The starting design is a nanobody set against a mostly helical face of a YfcL family protein from Pistricoccus aurantiacus. All structures and binding effects here are computed, not measured.

Target: MSHPQRCEPIIRHVKISFQDTGDHDTMTDPLADRAAAIHEALRHMENHADEDQLFALGYLIPQVPLVMEMAEYEPENVEPEDFDALFAEWLEGTFAEDAMSPQDRGQILMLWLEACQLADAA

Starting nanobody: QVQLVESGGGLVQPGGSLRLSCAASGSRFGRLGMGWYRQAPGKQRELVAHIIIGSYTNYADSVKGRFTISRDNAKNTVYLQMNSLKPEDTAVYYCNELLVPPGTGEPPKEPPGDSWGQGTQVTVSS

Numbering runs sequentially along each chain, without an antibody scheme. In CDR1, R28 and R31 form salt bridges with target D120. In CDR2, I52, I53 and Y56 cover a largely hydrophobic patch around target L109, while the G54 backbone hydrogen-bonds to target E92. CDR3 lies along target M110, L113, E114 and Q117.

## Variant 1

Think of S27A + Y56F + P108K as neutral for predicted binding. Without its hydroxyl, residue 56 loses the hydrogen bond to target R105 but stays against L109. K108 leaves target M110, which binder P107 picks up, so losses and gains may cancel. The starting design remains the current lead.

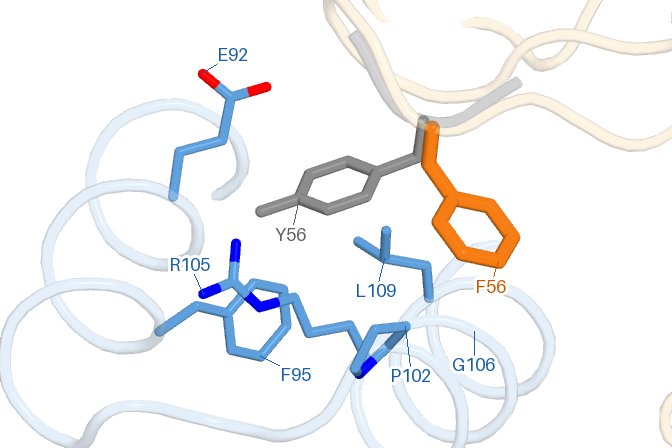
Y56F near target R105, G106 and L109, with the old side chain gray, the new one orange and target residues blue. Each close-up shows one of several predicted models, with close polar atoms joined by dashes; the text follows the consensus of the predictions, so the two can differ.

## Variant 2

The R31K + L32V + L99V variant is predicted to bind about as tightly as the current lead. These conservative swaps preserve the chemistry: K31 keeps the salt bridge to target D120, though close to the positive R34, and V32 still meets target W112, adding L113. None is carried forward.

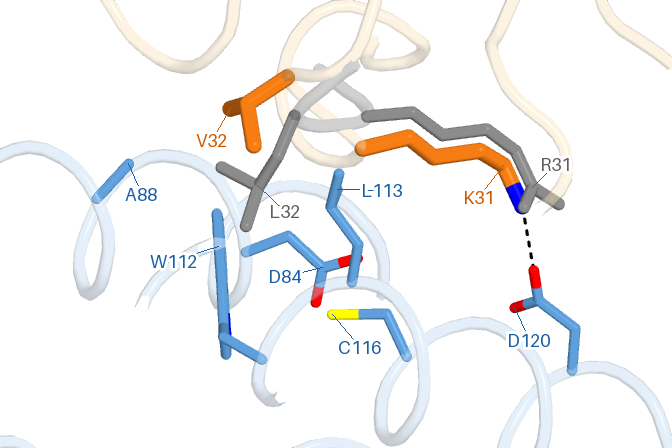
L32V and R31K with target W112, L113 and D120.

## Variant 3

Following G54Q + V100P + P108I, the complex shows improved predicted binding. P100 lies against target L113, E114 and Q117, giving up valine's M110 contact and backbone hydrogen bond, while I108 keeps M110 covered. Q54 retains the backbone bond to target E92, and S55 adds its own. Binder I53 now reaches target F95, although Y56 loses that contact and its bond to R105.

Better anchoring of CDR2 or a stiffer CDR3 could explain the gain, but the mutations cannot be judged separately. This variant becomes the current lead.

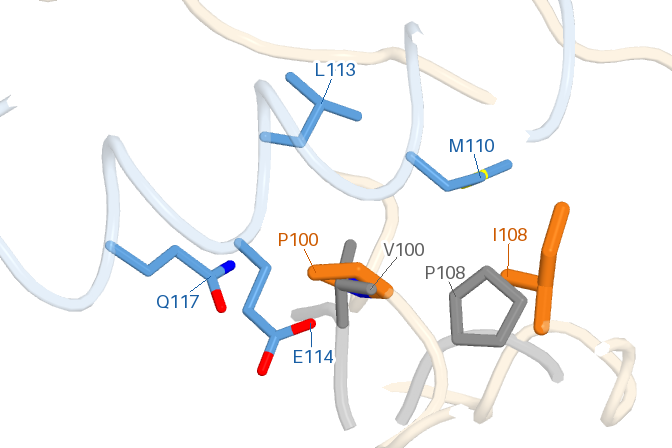
V100P and P108I with target M110, L113, E114 and Q117.

## Variant 4

The I52L + G103Q variant is expected to bind far less avidly than the current lead. I52 sits against target L109, M110 and L113, whereas L52 meets E114 instead. The nanobody repositions, Q54 and S55 lose their backbone bonds to target E92, and Q103 only brushes that residue. Isoleucine's branching may matter to the fit, though Q103 could share the blame.

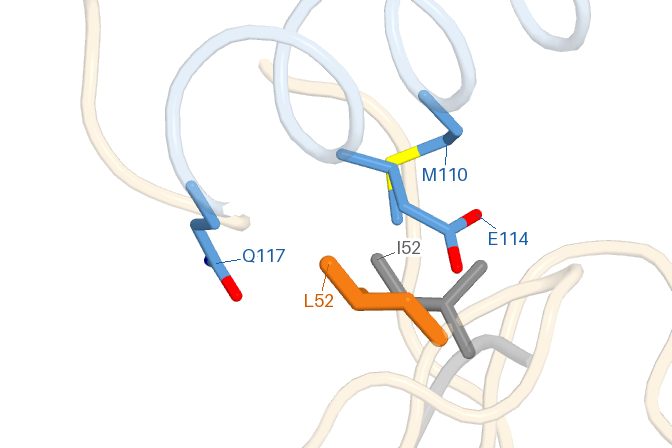
I52L with target M110, E114 and Q117, the old binder overlaid on the new pose.

## Variant 5

Think of G30R + P102S as a predicted upgrade to binding. Where glycine made no lasting contact, R30 forms a salt bridge with target D82 and rests against A85. Binder R31 also gains contact with target E81. Residue 102 stays clear of the target, so a positive side chain meeting an acidic patch is the likelier explanation. Both mutations enter the current lead.

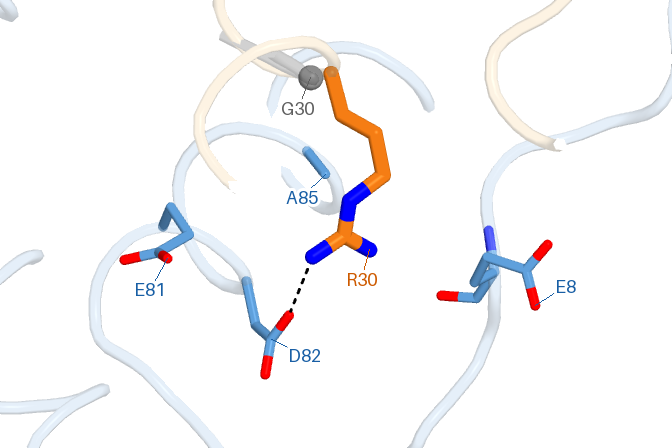
G30R with target E81, D82 and A85.

## Variant 6

The S27D + Y56F variant is predicted to bind less tightly than the current lead. S27 hydrogen-bonds to target E81, but D27 puts a negative charge beside it, and binder R31 loses its E81 contact too. F56 keeps tyrosine's contacts with target R105, G106 and L109, which points to repulsion at position 27 as the probable cost.

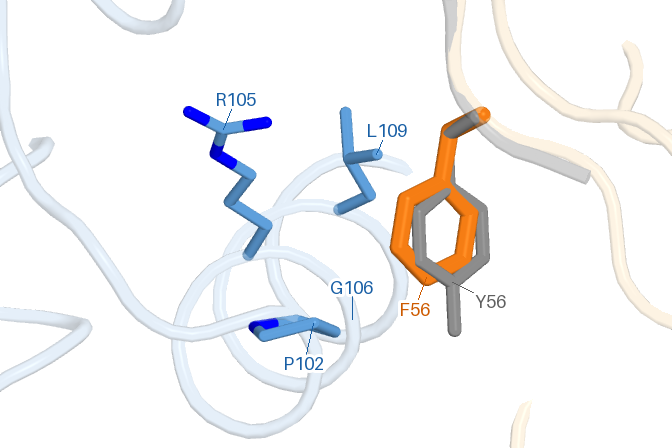
Y56F with target R105, G106 and L109.

## Variant 7

Following G33I + P100H + P101W, predicted binding is severely impaired. I33 and W101 both press against target L113, while H100 gives up proline's snug seat and only grazes target Q117. The nanobody moves, and S55 loses its backbone bond to target E92. The added bulk seems to displace the binder instead of filling empty space.

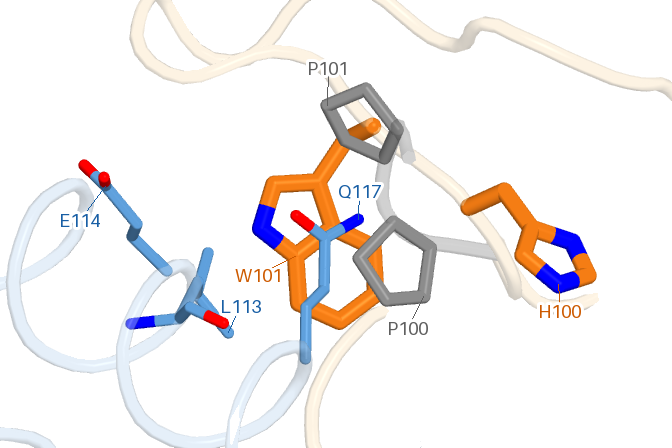
P100H and P101W with target L113, E114 and Q117, the old binder overlaid on the new pose.

## Variant 8

The S27K + S55D variant is expected to bind much less avidly than the current lead. K27 trades the hydrogen bond to target E81 for a salt bridge with E79. Meanwhile, D55 replaces serine's hydrogen bonds to target E92 with a like charge beside it. Losing that anchor plausibly outweighs the new salt bridge.

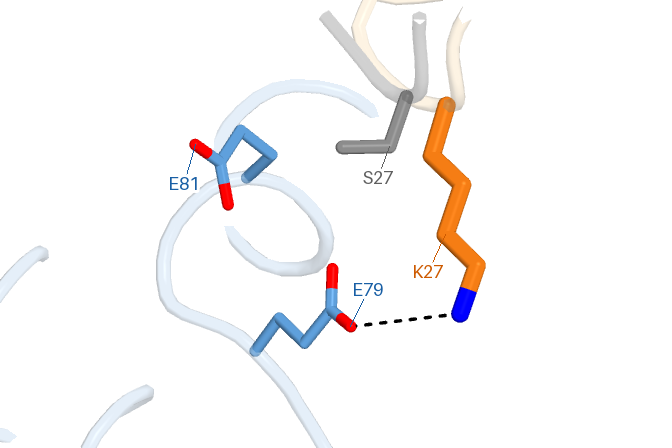
S27K with target E79 and E81.

## Variant 9

Think of Y56N + P101T as a predicted downgrade. The small, polar N56 reaches only target L109, where the ring also covered R105 and G106. Residue 101 is marginal to the interface before and after, so the lost aromatic surface is the likelier cause.

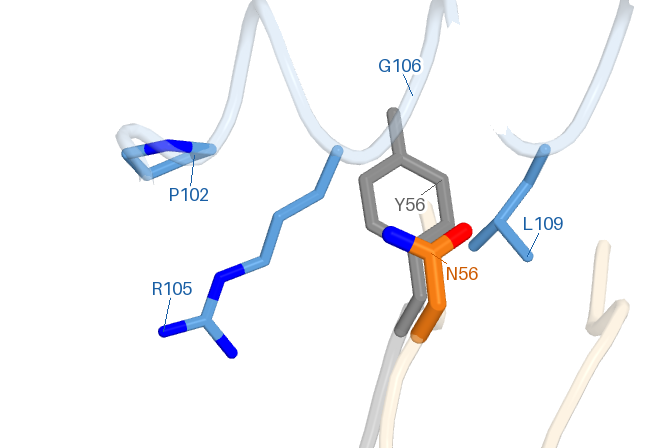
Y56N with target R105, G106 and L109.

## Variant 10

The R28N + P101G variant is predicted to bind more tightly than the current lead. By now R28 has no stable partner, whereas the shorter N28 nestles against target E81, hydrogen-bonding to its backbone and to D82. Binder R30 lets go of D82 and pairs with target E8 and E89. G101 only skims target E114.

A well-placed neutral donor appears more useful than an idle charge, although glycine's flexibility may contribute. This variant becomes the current lead.

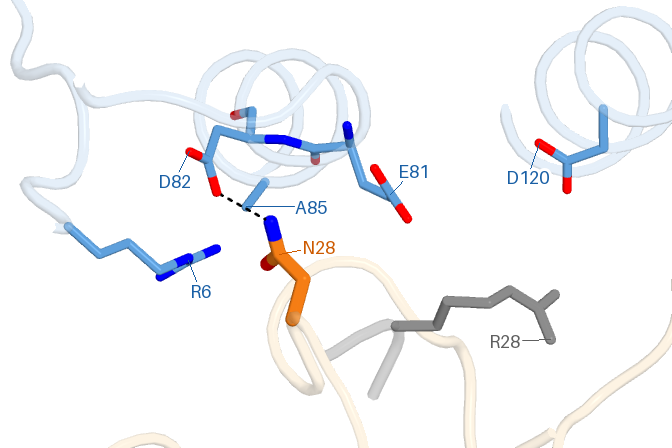
R28N with target E81, D82 and D120.

## Variant 11

Following S27T + R30H + R31I, the complex shows weaker predicted binding. H30 hydrogen-bonds to target D82 but lacks arginine's salt bridges to E8 and E89. I31 loses steady contact altogether, including the bridges to target D84 and D120. Binder N28 also releases target D82, while T27 adds little. This acidic region seems to favor long, positive side chains at 30 and 31.

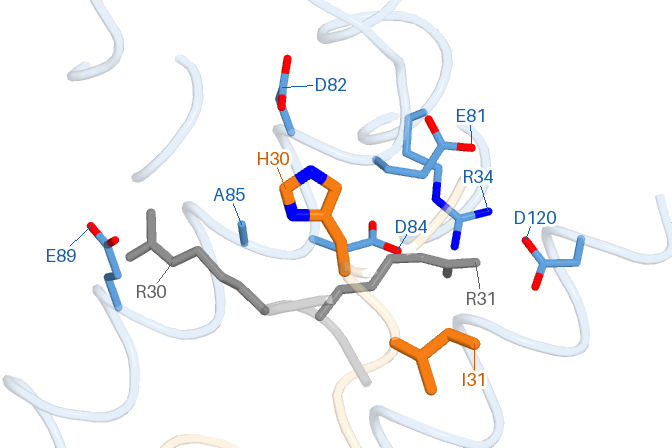
R31I and R30H with target D82, D84, E89 and D120.

## Variant 12

The I53L + Y56Q + G103Y variant is expected to bind far less avidly than the current lead. L53 keeps isoleucine's partners, target A88, E92, F95 and L109. Q56 abandons the ring's site for a backbone bond to target E92, and Y103 moves onto target L109 and L113. The binder settles differently, rearranging CDR1's contacts. Ring loss and new bulk are both plausible causes.

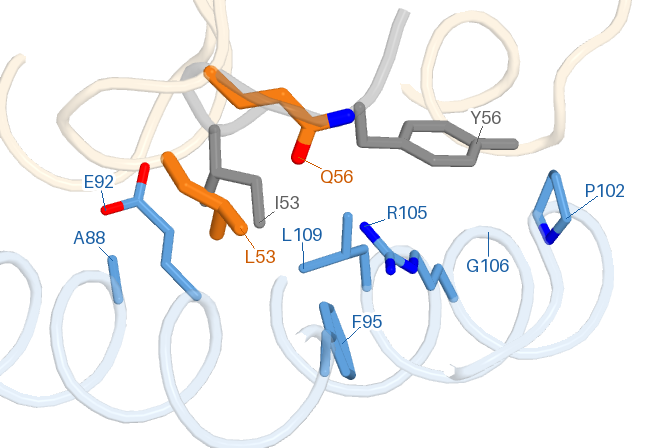
I53L and Y56Q with target A88, E92, F95 and L109.

## Variant 13

Think of I52L + I53R + G101K as a major predicted downgrade. No reliable binding arrangement emerges, so new contacts cannot be read. Both isoleucines normally meet the hydrophobic patch around target L109, where arginine's charge would probably be hard to accommodate. This is also another large loss involving I52L.

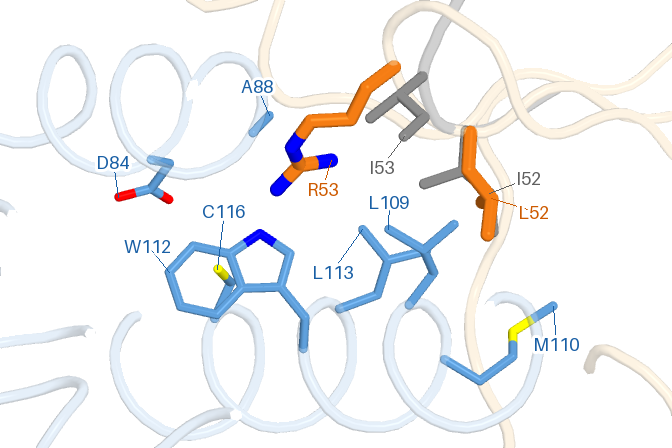
I53R and I52L with target A88, L109, M110 and L113, the variant overlaid on the earlier pose.

## Variant 14

The S55M + L99G + G101S variant is predicted to bind far less tightly than the current lead, and its placement is uncertain. Methionine cannot replace serine's side-chain hydrogen bond to target E92. Residues 99 and 101 hardly met the target, though glycine at 99 could loosen CDR3.

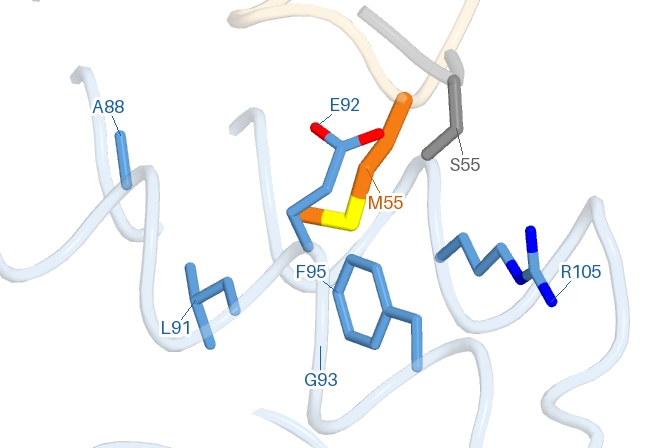
S55M with target E92, F95 and R105, the variant overlaid on the earlier pose.

## Variant 15

Following I52P + L98I, predicted binding falls sharply, leaving no trustworthy pose to inspect. In the current lead, both original residues touch target M110. Proline would shrink the hydrophobic contact at 52 and might distort the CDR2 backbone, but its effect cannot be separated from that of L98I.

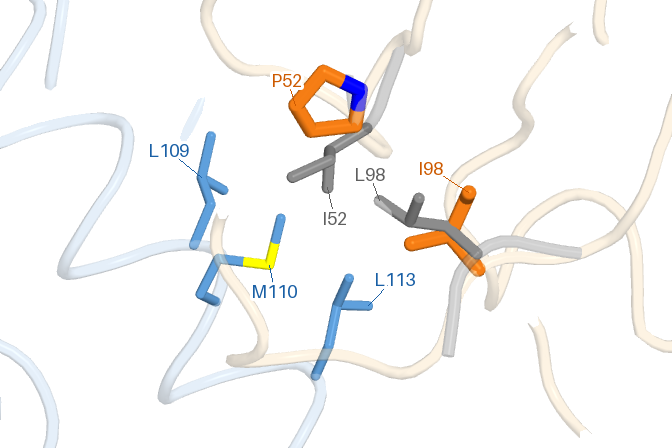
I52P and L98I with target L109, M110 and L113, the variant overlaid on the earlier pose.

## Variant 16

The S27N + S55K variant is expected to bind much less avidly than the current lead, with no dependable pose. S27 has no steady partner in the current lead, so suspicion falls on position 55. Lysine should complement target E92 in charge, yet variants with aspartate, methionine or lysine here all fare badly. Serine's small size and hydroxyl probably matter more than charge.

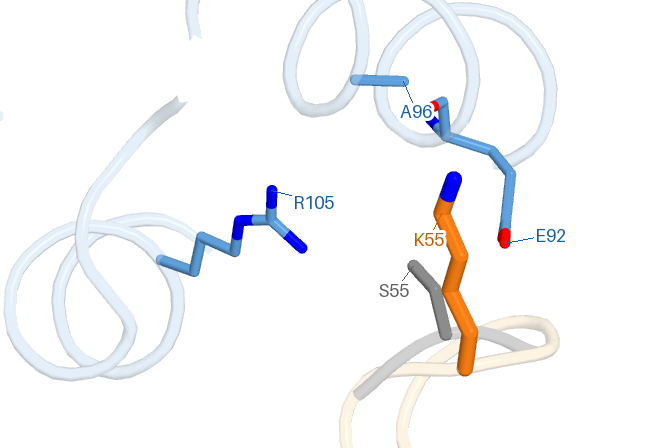
S55K with target E92, A96 and R105, the variant overlaid on the earlier pose.

## The final design

Variant 10 is the best overall, carrying R28N + G30R + G54Q + V100P + P101G + P102S + P108I. It is predicted to bind far better than the start, with a confidently modelled interface.

Final nanobody: QVQLVESGGGLVQPGGSLRLSCAASGSNFRRLGMGWYRQAPGKQRELVAHIIIQSYTNYADSVKGRFTISRDNAKNTVYLQMNSLKPEDTAVYYCNELLPGSGTGEPIKEPPGDSWGQGTQVTVSS

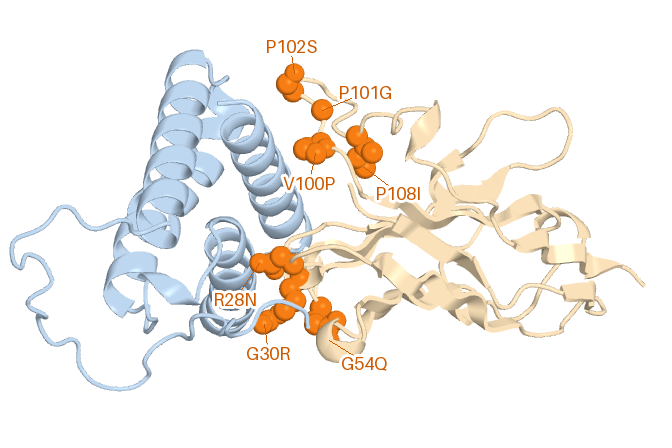
The final complex, with the target pale blue, the binder pale orange and side chains that differ from the start as orange spheres.

## What this target wants

The predictions favor a closely fitted hydrophobic center. Binder I52 and I53 cover the patch formed by target F95, L109, M110 and L113, with an aromatic ring at 56 alongside. Binder L98 and I108 meet target M110, and a compact P100 lies against target L113, E114 and Q117.

Around this center, they favor partners for the target's acidic residues. A small serine at 55 and the backbone at 54 hold target E92. In CDR1, asparagine at 28 bonds to target E81 and D82, while arginines at 30 and 31 reach target E8, E89, D84 and D120.

They disfavor negative charge at binder positions 27 and 55, replacing I52 or S55, a polar side chain instead of the ring at 56, and added bulk at 101 or 103. Since every variant combines mutations, these preferences remain inferences.